A binder for this site on antibiotic biosynthesis monooxygenase had to cover a helical surface of aromatic and aliphatic side chains while accommodating the charged and polar groups among them. Burying hydrocarbon is generally favorable, but a polar group taken from water needs a new partner.

The target sequence was: MEYNAAFFGLQEVYFLVLKEEKGEQFALEMLKKVMERTLGKAYTFAGFRKGDPHSFARVVEGRDEAVGLHVEFPEVTERAIVYQFHTDPFPNLKGHVDSEKLDAAYMKFKVEFLLGKDWSYRTTKHLWNGDAYTEHVIEKK

The starting design, a 76-residue minibinder that met the target with two helices, was: SKEEAIAQQYRKIQKFDDDFEFFLYILRPMFKAENEATPPDLPADEAASEALFELLRRKFNEFVAGFKAASLAEIQ

Computed backbone of the complex, before any changes:
Amino acid sequence: MEYNAAFFGLQEVYFLVLKEEKGEQFALEMLKKVMERTLGKAYTFAGFRKGDPHSFARVVEGRDEAVGLHVEFPEVTERAIVYQFHTDPFPNLKGHVDSEKLDAAYMKFKVEFLLGKDWSYRTTKHLWNGDAYTEHVIEKK
Amino acid sequence: SKEEAIAQQYRKIQKFDDDFEFFLYILRPMFKAENEATPPDLPADEAASEALFELLRRKFNEFVAGFKAASLAEIQ
Repeated sequence: MEYNAAFFGLQEVYFLVLKEEKGEQFALEMLKKVMERTLGKAYTFAGFRKGDPHSFARVVEGRDEAVGLHVEFPEVTERAIVYQFHTDPFPNLKGHVDSEKLDAAYMKFKVEFLLGKDWSYRTTKHLWNGDAYTEHVIEKK
Repeated sequence: SKEEAIAQQYRKIQKFDDDFEFFLYILRPMFKAENEATPPDLPADEAASEALFELLRRKFNEFVAGFKAASLAEIQ
């Protein structure tokens, strides 16, 4: 599936307009609500078992591929998931928002919704830093 | 194929009105919640909200026009 520039491009345009007019926190909250609604619907439709790292990888990869993102899961175990974005979902936001704040708009939702509050993530590599891919390590505490 | 890529681009273009209405569906409650935190006798907030929605409409139209032009250039 090719990268869906219309889908991601509209979100980028609205983020930048809202950031300028209402501030960064408002723009991040808009993006968070968009992601919660769209991802929540997609993941619920695909079906998952909360707390199961294998169902996390399955439904997340399925949705990401459906919107044209190349992602990989080099490690999926009972206590850890390594999740990589090889496609930048929001390339036009680089330089306009901190990558950690942007990624949190959808990563916090993905982890809490699919795995639960006893899981967390950290970012070890990022495309915006010149790395070959963005990498999140998701771990059970 | 080229024909399949062109058809896919036209389908994306045809969904834009739904995307704009979806963003309004998300944004209206956010503005309502913010306005409720502001004193009710501040009519400038309502005018500012309408100006922002007009700006979002304009930016949407510009994005859609640019997307259509790029899609047509790929067909050429």

All structures and binding effects described here were computed estimates, which only experiments could confirm.

The first variant carried F16->Y/F23->L/L52->S. In binder helix 1, F16 had touched target A6 and L10, and F23 target L10, Q11, Y14, M30 and V34; in helix 2, L52 had met target L18, E21 and K22. The variant was expected to be a weaker binder than the start and was set aside. It could not be placed reliably on the target, and no single mutation could be blamed.

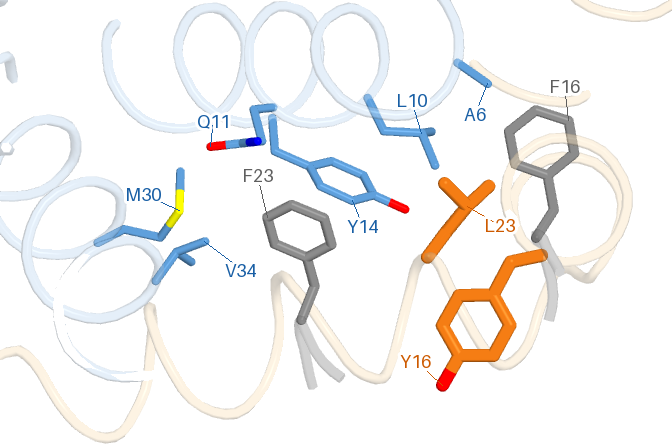
F23->L and F16->Y overlaid on the earlier pose near target L10, Y14 and V34, with old side chains gray, new ones orange and target residues blue. Dashes in these pictures mark polar contacts in a single prediction; the text counts only contacts that most of the models share.

D19->F replaced a helix 1 aspartate that only grazed target L10. This design was expected to be a stronger binder and became the best so far. The ring lay against target Y3 and F7, which probably suited a hydrophobic neighbor better than a carboxylate.

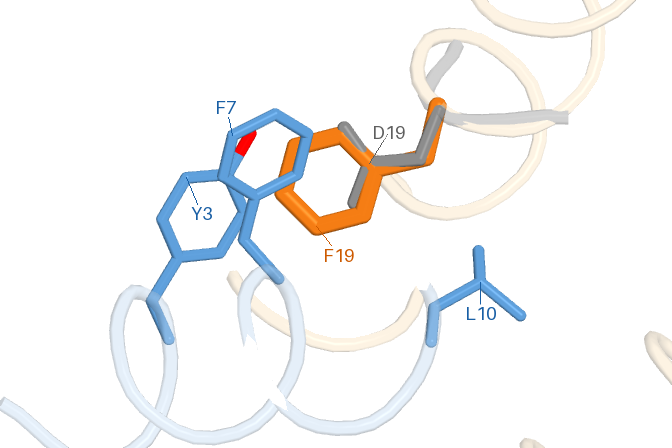
D19->F beside target Y3, F7 and L10.

F19->M exchanged that ring, with its contacts to target Y3 and F7, for a flexible thioether. A stronger binder was again expected, and the mutation was kept. Methionine additionally reached target A6 and L10, perhaps by following the surface more closely.

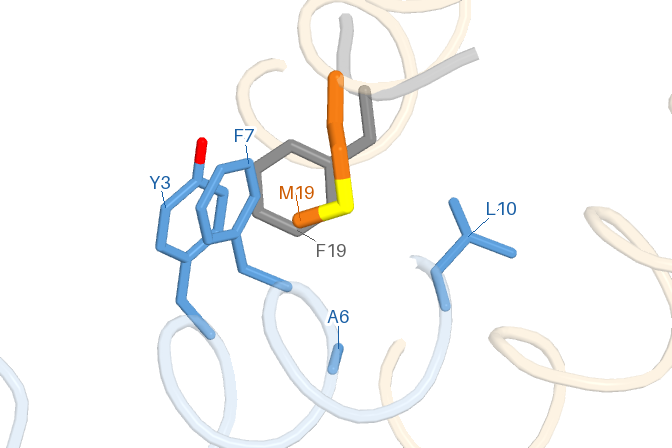
F19->M with target Y3, A6, F7 and L10.

F23->I/E34->R/F60->W altered the binder's central phenylalanine, a helix 1 glutamate paired with target K22, and a helix 2 ring on target L10. The combination was expected to be a far weaker binder and was dropped. No dependable complex emerged; repulsion between arginine and target K22 was one possible cause.

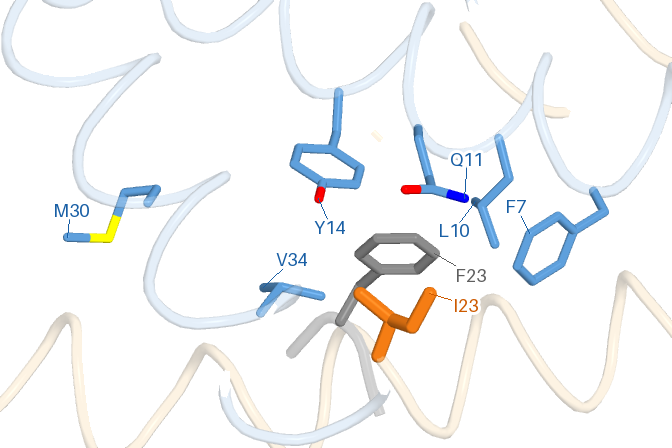
F23->I among target F7, Y14, M30 and V34.

In F20->W, a helix 1 ring that brushed target Y14 was enlarged. The expectation was a weaker binder, so phenylalanine stayed. Tryptophan did rest against target Y14, but binder F16 lost target Y3 and binder M19 lost target A6, suggesting that the bulk disturbed neighboring packing.

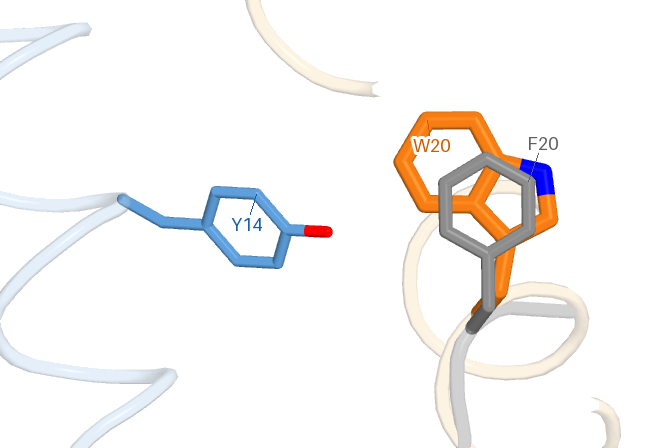
F20->W next to target Y14.

L52->Y/F60->L changed the helix 2 residues facing target E21 and K22 and target L10, respectively. Expected to be a much weaker binder, the variant was discarded. Its placement was too uncertain to distinguish crowding by tyrosine from the loss of the phenyl ring.

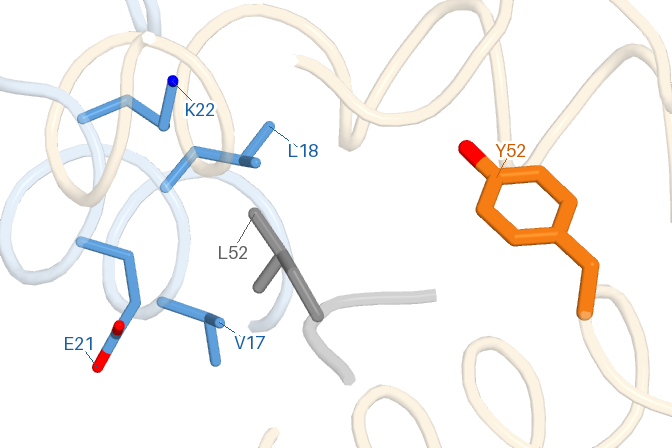
L52->Y overlaid on the earlier pose near target V17, L18, E21 and K22.

M30->I replaced a helix 1 methionine lying across target F26, E29, M30 and K33. This mutation alone was expected to give a far weaker binder and was rejected. No reliable bound structure explained why, although isoleucine branches next to the backbone and may have fitted poorly.

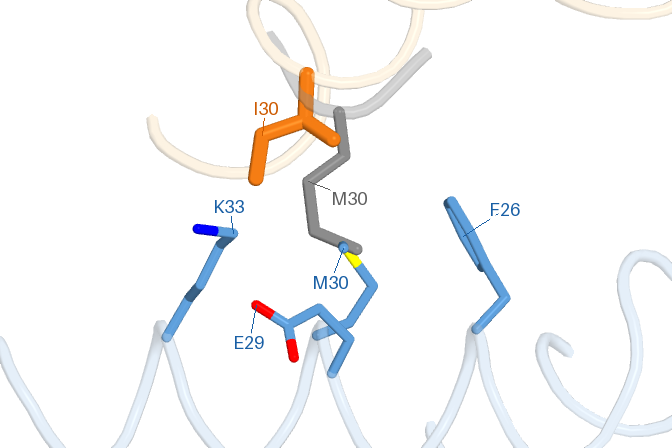
Binder M30->I facing target F26, E29, M30 and K33.

L56->M concerned a helix 2 leucine that touched target Y14 and V17 and hydrogen-bonded to that tyrosine through its backbone. A much weaker binder was expected, and leucine was retained. Methionine preserved the hydrogen bond but lost target V17, while helix 1 gave up contacts with target Y3. Leucine's shape may have helped seat both helices.

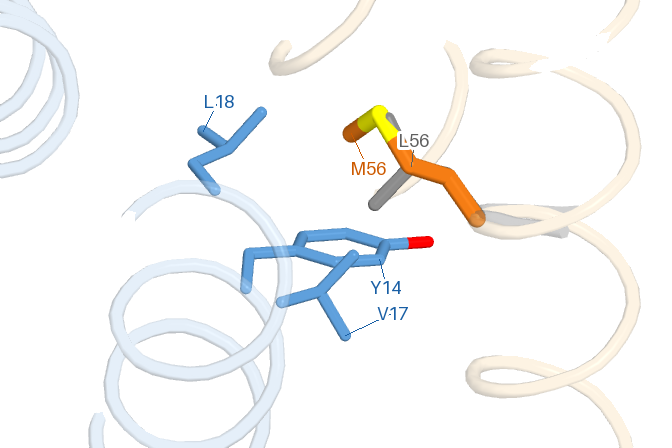
L56->M beside target Y14, V17 and L18.

F60->H put a smaller, polar ring where the binder had touched target L10. The variant was expected to be a stronger binder and was carried forward. Histidine maintained that contact and hydrogen-bonded to target Y14, plausibly satisfying a hydroxyl group in otherwise oily surroundings.

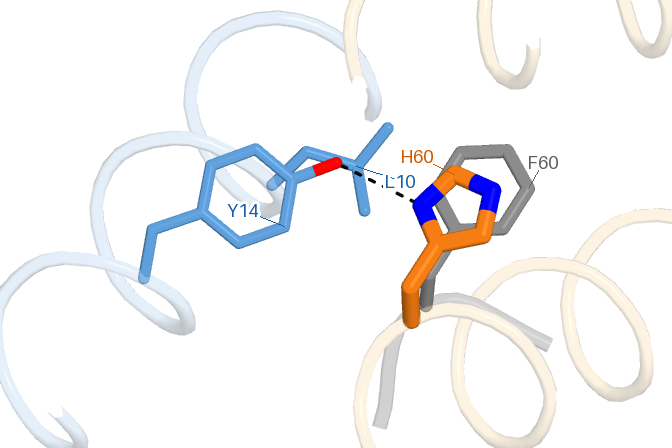
F60->H with target L10 and Y14.

F31->L trimmed a helix 1 residue resting on target K22. It too was expected to yield a stronger binder, and was adopted. Leucine reached target F26 as well as K22, and binder E34 also met that ring, so the smaller side chain may have allowed closer packing.

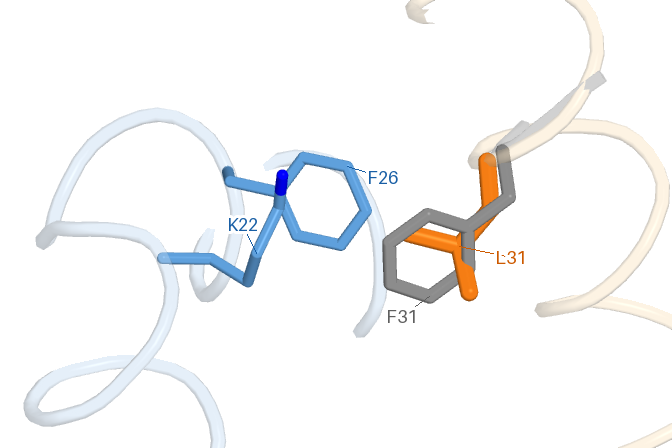
F31->L near target K22 and F26.

In F22->Q/L56->F/K59->Y, binder F22 had covered target R37 and T38, binder L56 target Y14 and V17, and binder K59 target V17. The result was expected to be a far weaker binder and was not kept. The new rings added contacts, but glutamine lost target T38, and binder F23 and L52 lost target L18. Binder F56, now touching that leucine, may have displaced them, though its effect was not isolated.

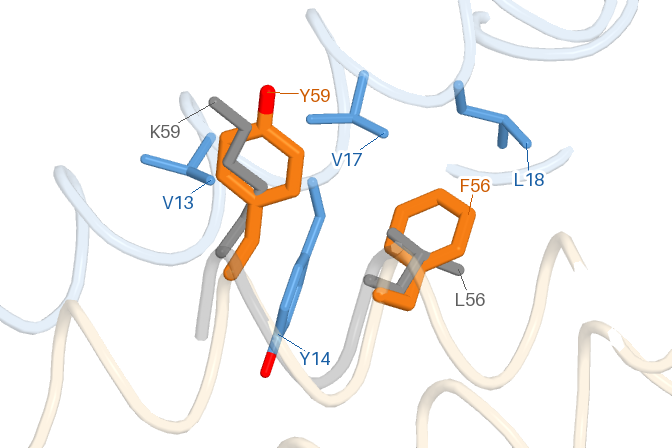
L56->F and K59->Y along target V13, Y14, V17 and L18.

K12->N/M30->A shortened two helix 1 residues, the lysine on target Y3 and the methionine spanning target F26, E29, M30 and K33. Predicted binding was about the same, and the best design so far stood. Asparagine still met target Y3, while alanine touched only target F26, suggesting that methionine's broad reach was dispensable.

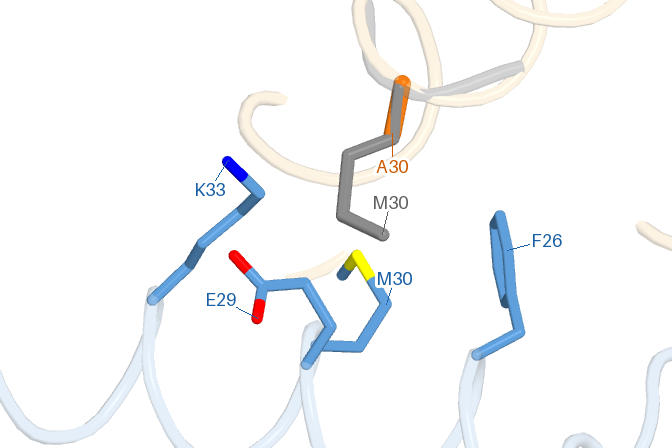
Binder M30->A opposite target F26, E29, M30 and K33.

Q9->M/K12->H/M19->F ran along helix 1, where Q9 had no lasting target contact, K12 touched target Y3, and M19 touched target F7 and L10. This variant was expected to be a stronger binder, and all three mutations were kept. Binder M9 remained unengaged, H12 stayed on target Y3, and F19 met target F7, Q11, Y14 and V34. Phenylalanine had earlier ranked below methionine, so either its different seating now suited it or the accompanying mutations supplied the gain.

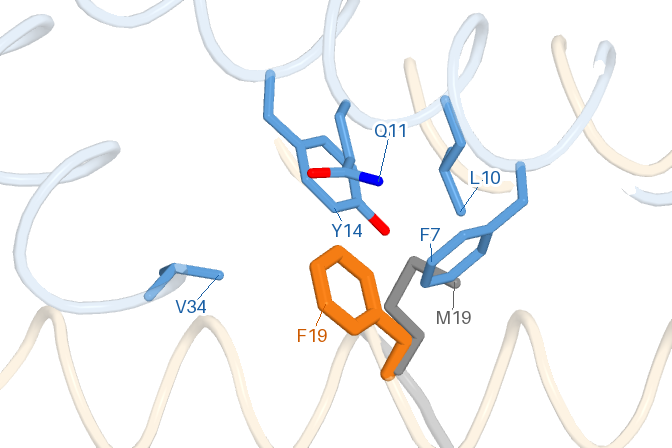
M19->F among target F7, L10, Q11, Y14 and V34.

P40->G/D45->K changed a binder loop residue and a helix 2 residue, neither in steady contact with the target. The pair was expected to make a stronger binder and joined the best design so far. Neither new residue engaged the target, although binder L27 gained target L18. The contacts offered little explanation; altered loop flexibility or charge might have contributed.

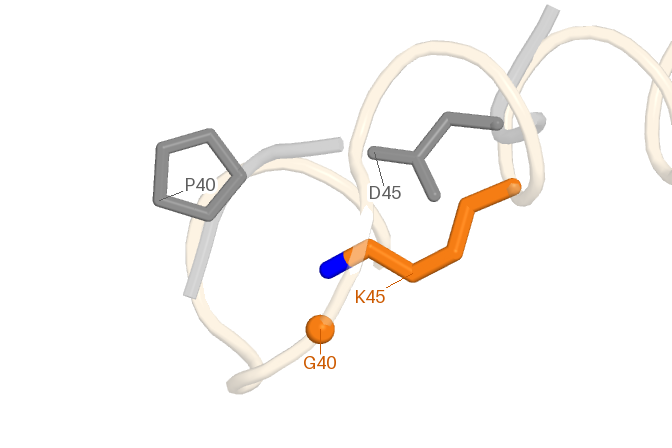
P40->G and D45->K, with the old binder overlaid on the new pose and no target residue close enough to draw.

E34->M removed the binder carboxylate that formed a salt bridge with target K22, on a side chain also touching target F26. A far weaker binder was expected, so glutamate remained. The variant had no trustworthy bound arrangement, like the earlier one containing arginine here, which suggested that the charge pair helped anchor helix 1.

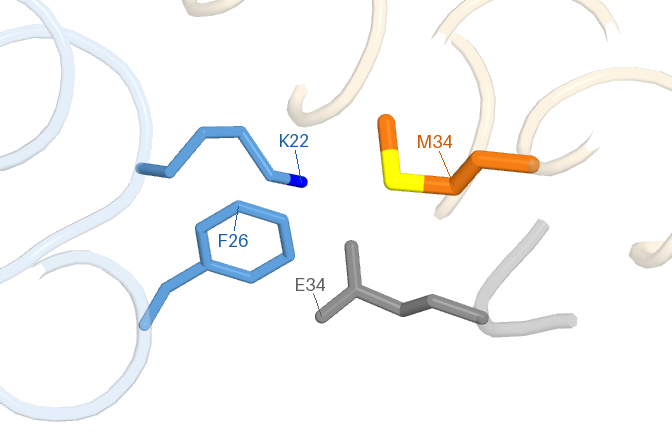
E34->M overlaid on the earlier pose beside target K22 and F26.

F19->Y/Y25->E added a hydroxyl to the binder ring on target F7, Q11, Y14 and V34, and replaced a helix 1 tyrosine that skimmed target R37. The variant was expected to be neither a stronger nor a weaker binder and was not adopted. Binder Y19 kept the same partners and E25 found no steady one, so the hydroxyl seemed tolerated.

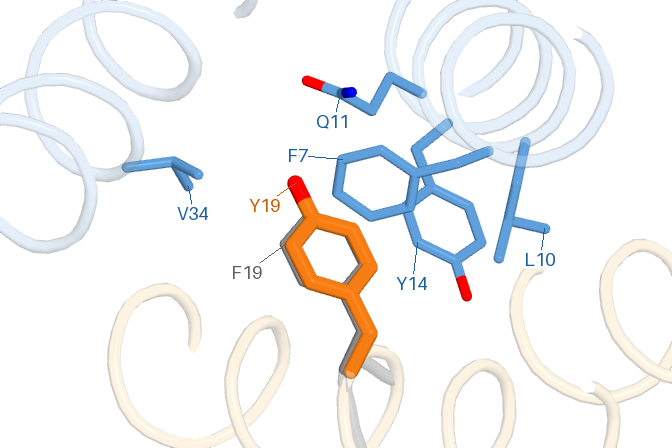
F19->Y near target F7, Q11, Y14 and V34.

F19->P replaced that same well-packed phenylalanine with proline. This was expected to be a much weaker binder and was set aside. The binder shifted, proline touched only target L10, and binder H12, K15 and F16 all lost target Y3. Lacking a backbone amide hydrogen, proline probably disrupted the helix besides removing the ring.

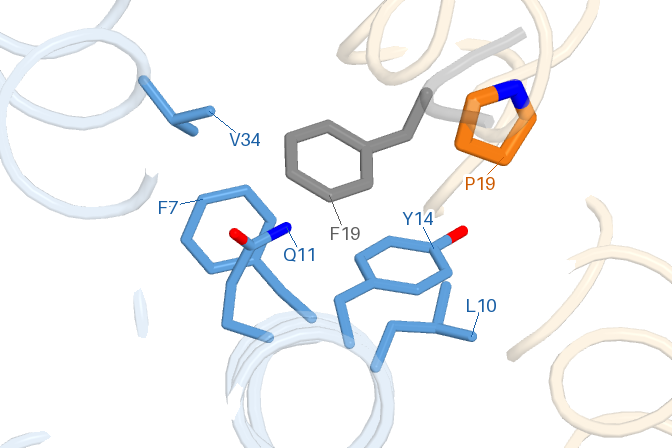
F19->P with target F7, L10, Y14 and V34.

M30->R/L55->M altered the binder methionine over target F26, E29, M30 and K33 and a helix 2 leucine on target V17 and E21. Expected binding hardly moved, and neither mutation was retained. Binder M55 kept leucine's partners, while arginine formed a salt bridge with target E29 but lost target M30 and K33. Reduced packing and the cost of desolvating charges may have offset the new pair.

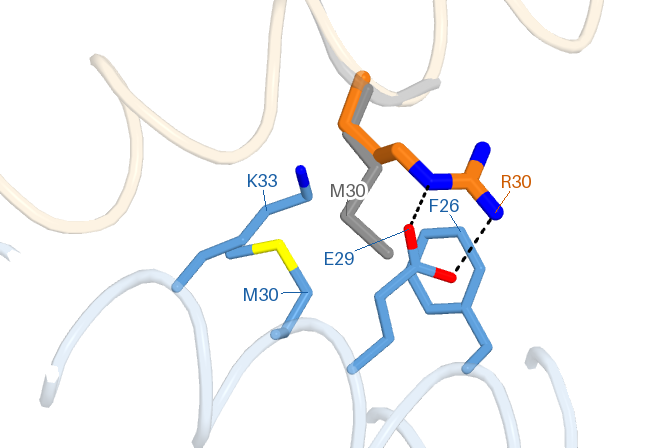
Binder M30->R beside target F26, E29, M30 and K33.

F23->V shrank the binder residue lying against target Y14, L18, M30 and V34. A binder of similar strength was expected, and phenylalanine stayed. Valine held target Y14 and M30, while binder F22 picked up target V34, perhaps compensating. This tolerance cautioned against blaming position 23 for the earlier combinations that put leucine or isoleucine there.

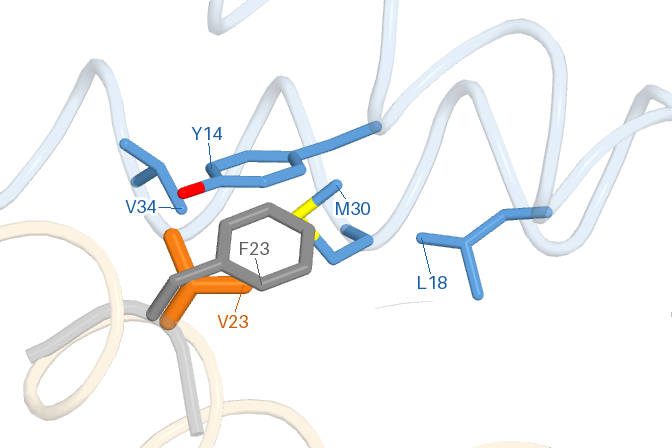
F23->V among target Y14, L18, M30 and V34.

The best design overall carried Q9->M/K12->H/D19->F/F31->L/P40->G/D45->K/F60->H. Its interface was modelled with confidence, and it was expected to be a far stronger binder than the start.

Its sequence was: SKEEAIAQMYRHIQKFDDFFEFFLYILRPMLKAENEATPGDLPAKEAASEALFELLRRKHNEFVAGFKAASLAEIQ

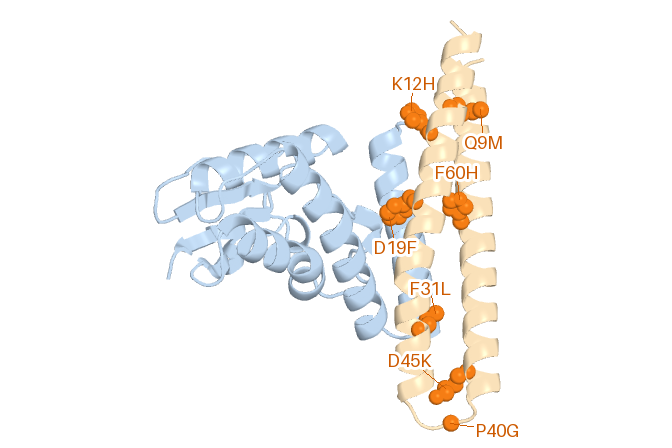
The final complex, with the target pale blue, the binder pale orange and side chains that differ from the start as orange spheres.

The predictions favored a continuous hydrophobic face with well-placed polar partners. Binder F16, F19, F23 and L27 covered the target's aromatic and aliphatic surface from helix 1, joined by L52, L56 and F63 from helix 2. Position 19 suited methionine or an aromatic ring, depending on context, and positions 31 and 56 suited leucine. The favored polar contacts joined binder E34 to target K22 and binder H60 to target Y14. Binder positions 23 and 30 tolerated some smaller residues despite their broad contacts. The predictions argued against proline or aspartate at binder position 19, tryptophan at 20, isoleucine at 30, methionine at 56, and losing the carboxylate at 34.